Side-chain changes in an antibody Fv against a bacterial YgiT-type zinc finger domain-containing protein

This site on the YgiT-type zinc finger domain-containing protein sets aromatic and aliphatic side chains between acidic stretches. A binder must cover the nonpolar surface while offering partners to carboxylates that are costly to remove from water. All structures here are computed models, and all outcomes are predictions drawn from them, not measurements.

Target: MCGEHQVSKQWVPTTFEYDEDGVSIRVPNVYAWVCPQDGEASFTPETTDELIATVRELITPAKRARERRSMPTEYIVRVA

Starting Fv: VH: QVQLVQSGAEVKKPGSSVKVSCKASGDSFVLYRISWVRQAPGQGLEWMGGIDLILDKPNYAPKFQDTVTITADKSTNTVYMEMRSLRSEDTAVYYCASLPVNPSRFRRRRPWGQGTLVTVSS VL: QSALTQPASVSGSPGQSITISCTGTSSSIVDLDTVSWYQQHPGKAPKLMIFDVSKRPSGVSNRFSGSKSGNTASLTISGLQVEDEADYYCSSRIKDSDDVVFGGGTKLTVL

This is the structural model for those sequences.
Amino acid sequence: MCGEHQVSKQWVPTTFEYDEDGVSIRVPNVYAWVCPQDGEASFTPETTDELIATVRELITPAKRARERRSMPTEYIVRVA
Amino acid sequence: QVQLVQSGAEVKKPGSSVKVSCKASGDSFVLYRISWVRQAPGQGLEWMGGIDLILDKPNYAPKFQDTVTITADKSTNTVYMEMRSLRSEDTAVYYCASLPVNPSRFRRRRPWGQGTLVTVSS
Amino acid sequence: QSALTQPASVSGSPGQSITISCTGTSSSIVDLDTVSWYQQHPGKAPKLMIFDVSKRPSGVSNRFSGSKSGNTASLTISGLQVEDEADYYCSSRIKDSDDVVFGGGTKLTVL
Repeated sequence: MCGEHQVSKQWVPTTFEYDEDGVSIRVPNVYAWVCPQDGEASFTPETTDELIATVRELITPAKRARERRSMPTEYIVRVA
Repeated sequence: QVQLVQSGAEVKKPGSSVKVSCKASGDSFVLYRISWVRQAPGQGLEWMGGIDLILDKPNYAPKFQDTVTITADKSTNTVYMEMRSLRSEDTAVYYCASLPVNPSRFRRRRPWGQGTLVTVSS
Repeated sequence: QSALTQPASVSGSPGQSITISCTGTSSSIVDLDTVSWYQQHPGKAPKLMIFDVSKRPSGVSNRFSGSKSGNTASLTISGLQVEDEADYYCSSRIKDSDDVVFGGGTKLTVL
């Protein structure tokens, strides 16, 4: 429930986004309970653990890739 | 609703330390980062540091790097700020807060704690 | 000393518009695309009024608006009301960093 808005959250996909020291990681199509009025998302404990793991596994390679590239670069990892 | 609830006021002697807690309450505690901000009487807001709750990685303003330690306990949804070697000029209200300076499309609510008064006097 | 400079005070009359500025020392140091504005009444915690330059959180009046031009961010309050009298702070992230800085604050007086 969206307390201040008195409406139910909806189970819909959203984009999780993380940024550290100018390096960004985006994870689209992550299902969460999303408030339709303000966009606040509540992730399940299982999804939260998966997102934390994803960020931890990708952040170091992403920082190293930035050091090797002279221009802004976007890497896209498609998973099944 | 997510709220940040801080521990109560403290009176400390110079040279001692203080540890202030900041507990997130509510069902949707997925915090990207918690910061600590202090405000001395009649003065402005001063960022002290924060902690990345995904990487469990703190960062500090240079002024506080040697005297402040920020930690988190994810099992209790609590962040702690410990300040050592207290001086009288450290008398201030200390806030924990979710600041909107990092992108987060899923986190729109940016609560502040109620503040914790720390008084340092002989 | 702050990397963000605000005037110490501004004043206006009820019904008027006022603007509070927040100027970065250098565009190479602060990321003004992340600027936020806080309102603080005496004895209260700061309240977020504007984030990401111009976005309003839910529950904040549309009388509050934000903008940025060059190395200066601005908070504009239209239709000024007595309850708008408070201290106002800008805040921004340091470029390529998770570090944050606050401006020195501006006392708004409604006359």

H: and L: mark the binder's heavy and light chains, and unprefixed residues belong to the target. Numbering is sequential along each chain. Each candidate derives from the parent, the best design so far, and its changes carry forward only where stated.

(1) With H:Lys57Asn and H:Asn102Leu, predicted affinity falls. In the parent, H:Lys57 of CDR-H2 forms a salt bridge with Glu20, though it lies near Lys63, and H:Asn102 of CDR-H3 grazes Asp19. Losing the bridge is a plausible cause, but the candidate cannot be placed reliably on the target.

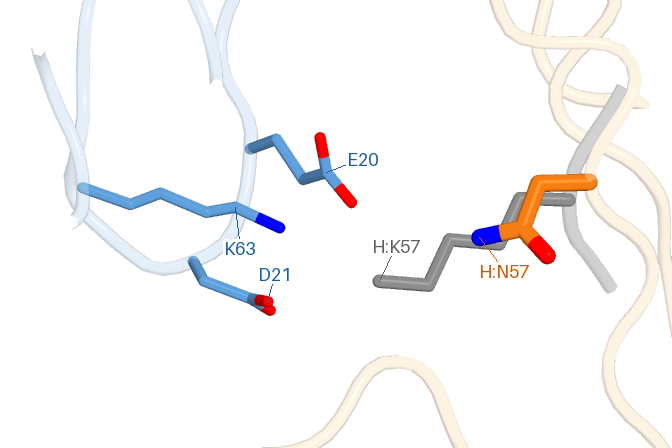
H:Lys57Asn, old side chain gray and new orange, with target residues Glu20, Asp21 and Lys63 in blue. Each close-up shows one of several predicted models, with close polar atoms joined by dashes; the text goes by what most predictions agree on, which may be fewer bonds.

(2) H:Leu55Trp with L:Asp98Asn leaves predicted affinity about the same. In CDR-H2, leucine rests on Tyr18, whereas tryptophan hydrogen-bonds to Tyr18 and Glu20 and lies against Arg56 and Ile59. The CDR-L3 amide removes a negative charge near Glu20 and Asp21 but makes little contact. These apparent gains bring no net benefit.

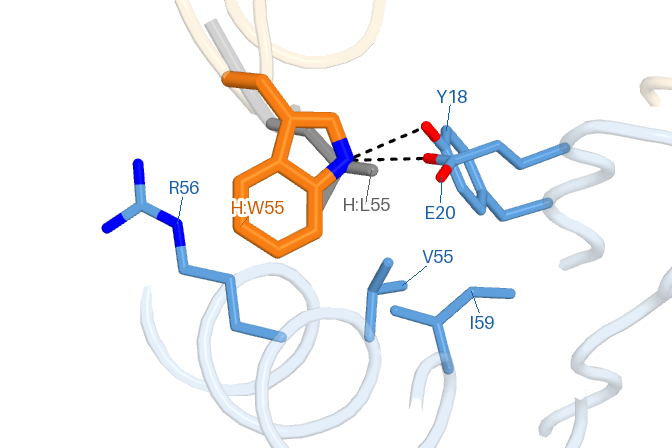
H:Leu55Trp with Tyr18, Glu20, Arg56 and Ile59.

(3) After H:Phe106Tyr, predicted affinity is essentially unchanged. This CDR-H3 phenylalanine contacts Phe16 and Phe43 and shares a backbone hydrogen bond with Ala41. The more polar tyrosine only skims Thr14, Thr15 and Gly39 through Ala41. The contacts do not explain why this is tolerated.

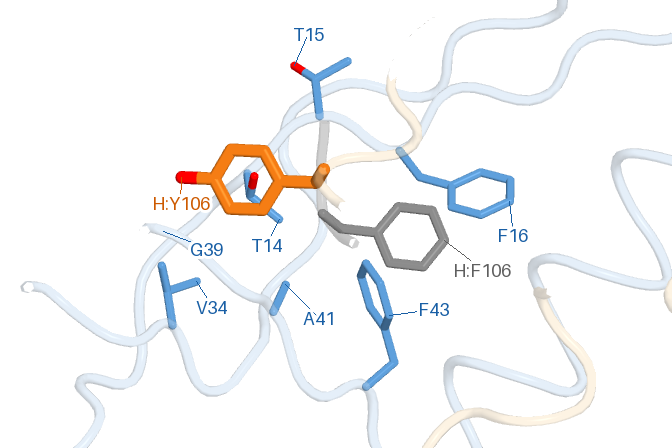
H:Phe106Tyr with Thr15, Phe16, Ala41 and Phe43.

(4) The candidate carrying H:Tyr32Pro and H:Arg108Leu is a far poorer predicted binder. H:Tyr32 of CDR-H1 has no consistent contact in the parent, while H:Arg108 of CDR-H3 lies against Asp38 and Gly39 and bonds to Glu40 through its backbone. No dependable pose emerges. Proline may distort its loop, and leucine removes a charge suited to this acidic stretch.

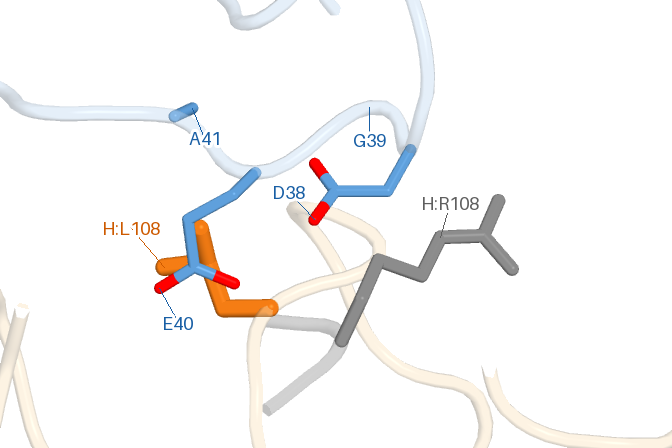
H:Arg108Leu, overlaid on the parent's pose, with Asp38, Gly39 and Glu40.

(5) Predicted affinity falls sharply with H:Tyr32Phe and H:Ile54Thr. The first removes a hydroxyl with no steady target partner. The second puts a small polar group where the CDR-H2 isoleucine sits among Phe16, Tyr18, Ile52 and Val55. Lost hydrophobic burial seems the likelier cause, although the candidate's pose is uncertain.

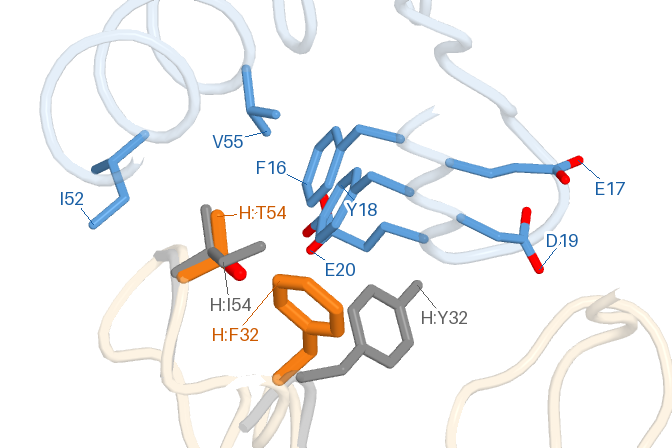
H:Ile54Thr and H:Tyr32Phe, overlaid on the parent's pose, with Phe16, Tyr18, Ile52 and Val55.

(6) With H:Leu55Met and H:Pro103Thr, predicted affinity rises. Methionine trades leucine's Tyr18 contact for the helix residues Arg56 and Ile59. In CDR-H3, threonine gives up proline's contact with Asp19, while neighboring H:Ser104 gains a hydrogen bond to the Glu17 backbone. Longer reach or a freer loop could be responsible. This candidate becomes the parent.

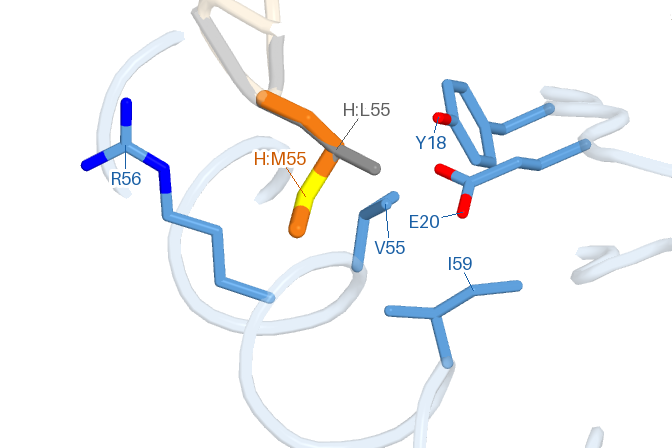
H:Leu55Met with Tyr18, Arg56 and Ile59.

(7) H:Asp52Ser and H:Ile54Leu, both in CDR-H2, give a better predicted binder. Serine keeps the hydrogen bond and packing with Tyr18 without holding a negative charge near Glu20. Leucine retains Tyr18, Ile52 and Val55 and adds Phe16, which the parent's isoleucine no longer reaches. Reduced repulsion and fuller packing may outweigh a lost salt bridge between H:Arg105 and Glu17. Both changes are kept.

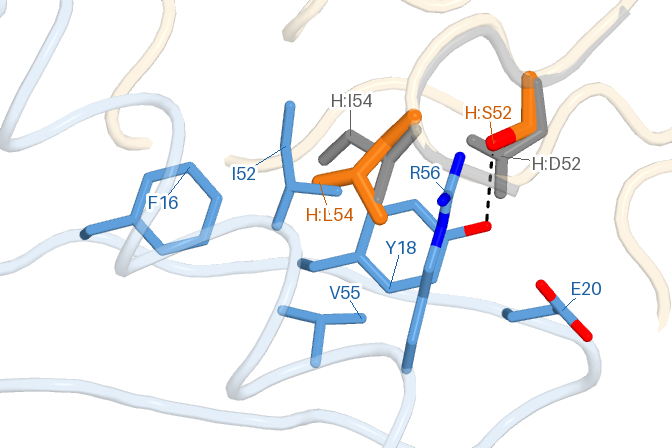
H:Ile54Leu and H:Asp52Ser with Phe16, Tyr18, Glu20, Ile52 and Val55.

(8) Predicted affinity holds roughly level with H:Arg105Ser and H:Arg107Val in CDR-H3. At H:105, arginine and serine both merely brush Glu17. Valine forfeits the salt bridge from H:Arg107 to Glu40 and its hydrogen bond to the Ala41 backbone, suggesting that these are dispensable here.

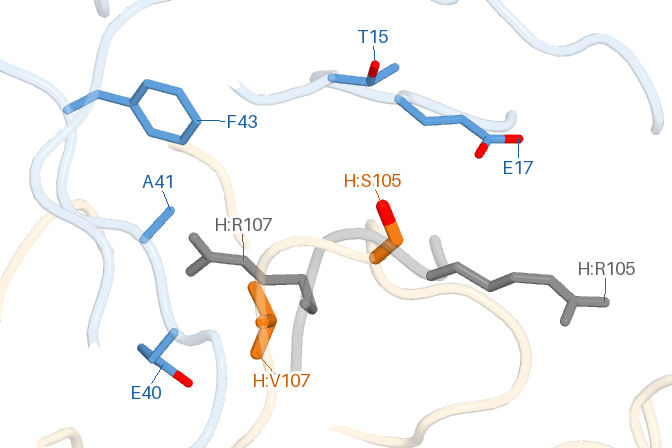
H:Arg105Ser and H:Arg107Val with Glu17, Glu40 and Ala41.

(9) For H:Ser104Lys with L:Asp98His, predicted affinity is much lower. Lysine loses serine's hydrogen bond to the Glu17 backbone. Histidine stays against Glu20 but bonds to the backbone of Asp19 instead of Asp21. A short hydroxyl may suit the target strand better than a long amine, though neither change is tested alone.

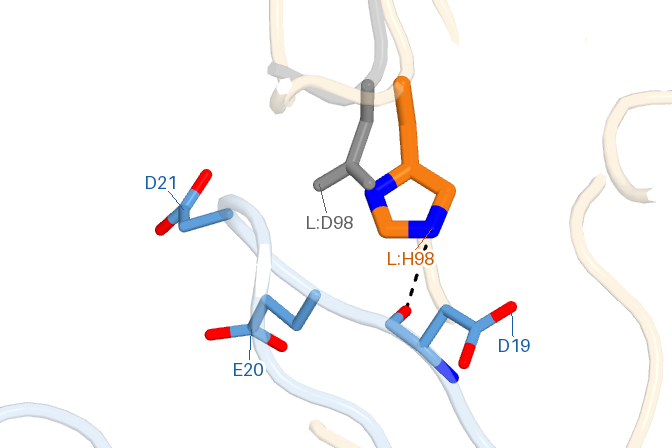
L:Asp98His with Asp19, Glu20 and Asp21.

(10) H:Tyr32Asp and H:Ser52Trp make a much poorer predicted binder. In this parent H:Tyr32 hydrogen-bonds to Glu40, whereas aspartate finds no steady partner and may be repelled. Tryptophan still touches Tyr18 but lacks serine's hydrogen bond to it. Either loss could contribute.

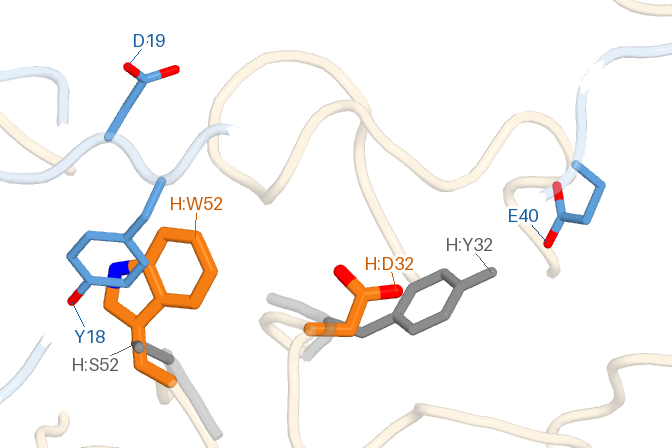
H:Ser52Trp and H:Tyr32Asp with Tyr18, Asp19 and Glu40.

(11) With L:Asp98Phe alone, predicted affinity falls. The ring lies across Asp19, Glu20 and Asp21, and the hydrogen bond to the Asp21 backbone disappears. Covering this acidic turn with a nonpolar group probably costs more than removing the like charge saves.

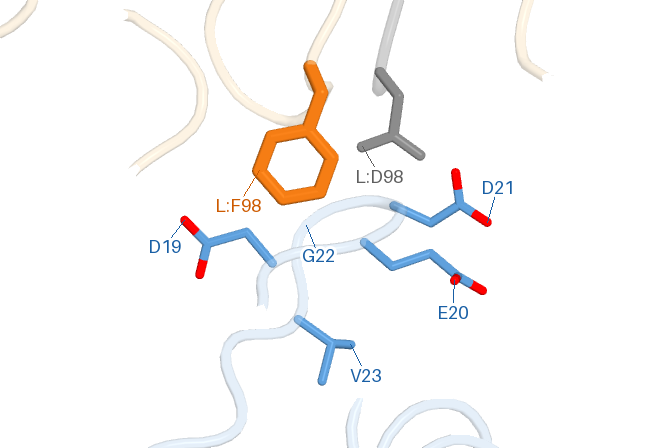
L:Asp98Phe with Asp19, Glu20 and Asp21.

(12) H:Ser28Asn in CDR-H1 yields a comparable predicted binder. Asparagine preserves serine's hydrogen bond to the Phe43 backbone, packs against that residue and bonds to Thr48. The additions may only repay the cost of desolvating the amide.

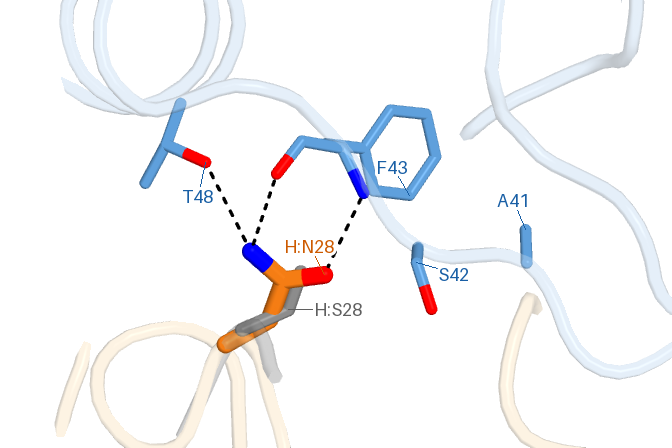
H:Ser28Asn with Ser42, Phe43 and Thr48.

(13) Combining H:Leu54Ser and H:Arg109Phe, the next candidate has far lower predicted affinity. Of leucine's nonpolar partners, serine keeps only Ile52. In CDR-H3, phenylalanine loses arginine's salt bridge with Asp38 and its contacts with Glu40. Hydrophobic packing and charge pairing suffer together, so their shares cannot be separated.

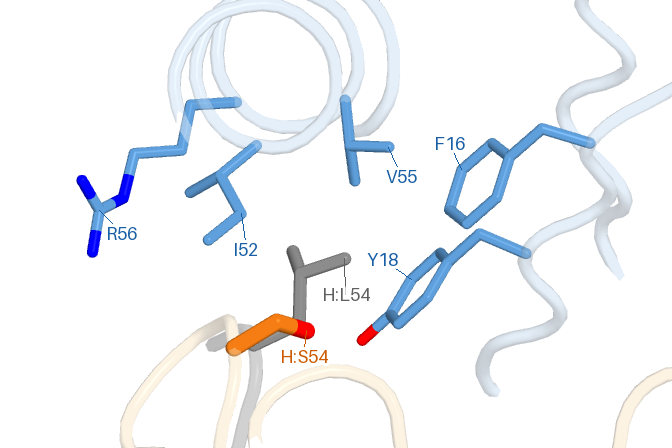
H:Leu54Ser with Phe16, Tyr18, Ile52 and Val55.

(14) When H:Phe106Tyr is made on the current parent, predicted affinity rises. The ring moves from Phe16 and Phe43 to Thr15, Glu17 and Arg26, a more polar surface. H:Tyr32 now meets Phe16, and H:Ser104 and the H:Arg105 backbone gain hydrogen bonds to Glu17. The same change is neutral in candidate 3, so the intervening changes probably enable this arrangement. It is carried forward.

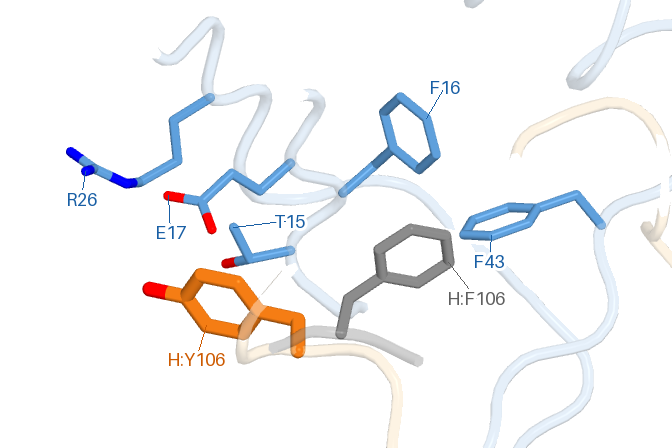
H:Phe106Tyr with Thr15, Phe16, Glu17, Arg26 and Phe43.

(15) H:Ser28Asn with H:Ser52Asn gives a poorer predicted binder. H:Asn28 again adds contacts with Phe43 and Thr48, and H:Asn52 retains the Tyr18 hydrogen bond. However, H:Leu31 leaves Leu51 and Ile52, and H:Tyr32 leaves Phe16. Since H:Ser28Asn is neutral on the previous parent, suspicion falls tentatively on the larger residue at H:52.

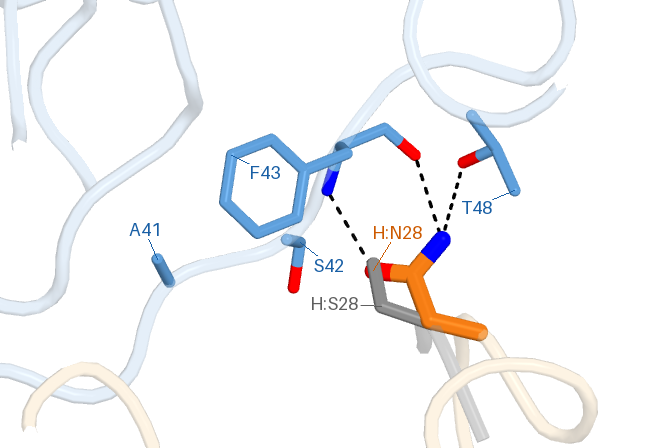
H:Ser28Asn with Ala41, Ser42, Phe43 and Thr48.

(16) Predicted affinity is lower with H:Asn102Arg and L:Ser97Thr. Arginine just reaches Asp19, where asparagine has no stable contact, and the CDR-L3 threonine grazes Asp21 and Gly22 as serine does. The harm may be indirect: H:Leu31 loses Ile52, H:Tyr32 loses Phe16, and H:Arg33 loses its hydrogen bond to the Asp19 backbone.

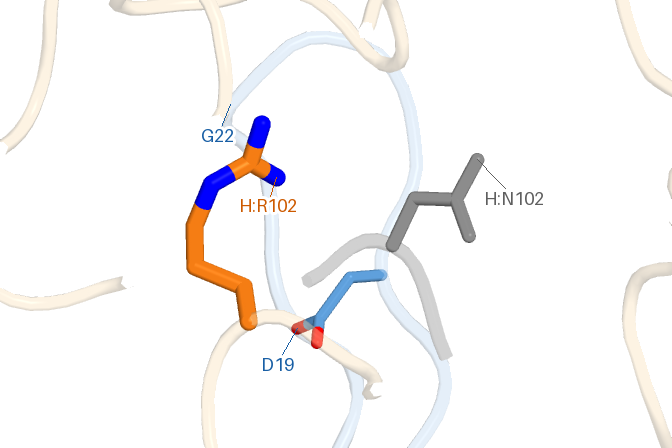
H:Asn102Arg, with the parent overlaid on the candidate's pose, near Asp19 and Gly22.

The best design overall is candidate 14, carrying H:Asp52Ser, H:Ile54Leu, H:Leu55Met, H:Pro103Thr and H:Phe106Tyr. Its predicted affinity is far higher than that of the starting Fv, and its interface is modeled with confidence.

Final Fv: VH: QVQLVQSGAEVKKPGSSVKVSCKASGDSFVLYRISWVRQAPGQGLEWMGGISLLMDKPNYAPKFQDTVTITADKSTNTVYMEMRSLRSEDTAVYYCASLPVNTSRYRRRRPWGQGTLVTVSS VL: QSALTQPASVSGSPGQSITISCTGTSSSIVDLDTVSWYQQHPGKAPKLMIFDVSKRPSGVSNRFSGSKSGNTASLTISGLQVEDEADYYCSSRIKDSDDVVFGGGTKLTVL

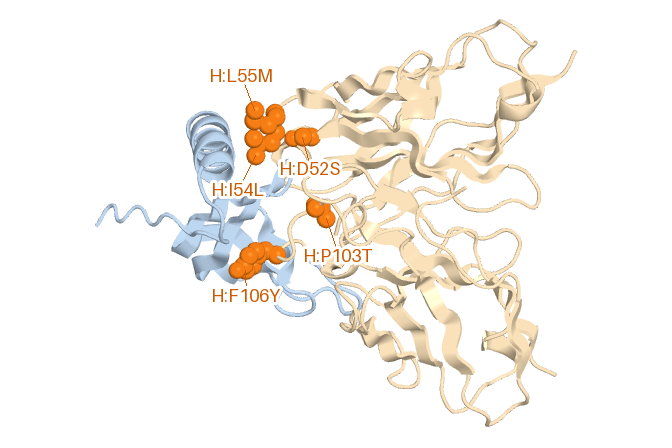
The final complex, target pale blue and binder pale orange, with side chains that differ from the start as orange spheres.

Against this target, the predictions favor a nonpolar heavy-chain core with a polar, largely basic rim. H:Leu54 covers Phe16, Tyr18, Ile52 and Val55, flanked by H:Leu31 on Phe43 and Leu51 and by H:Met55 reaching Ile59. At H:52 they favor a small, neutral hydrogen-bonding partner for Tyr18. In CDR-H3, H:Ser104 bonds to Glu17, H:Tyr106 helps once the other retained changes are present, and H:Arg108 and H:Arg109 meet Asp38 and Glu40. The arginines at H:105 and H:107 appear replaceable, at least in an earlier parent.

The predictions disfavor phenylalanine at L:98. On the less certain evidence of paired changes, they also disfavor small polar residues at H:54, bulk at H:52, proline or aspartate at H:32, larger residues at H:102 or H:104, and loss of positive charge at H:57, H:108 or H:109.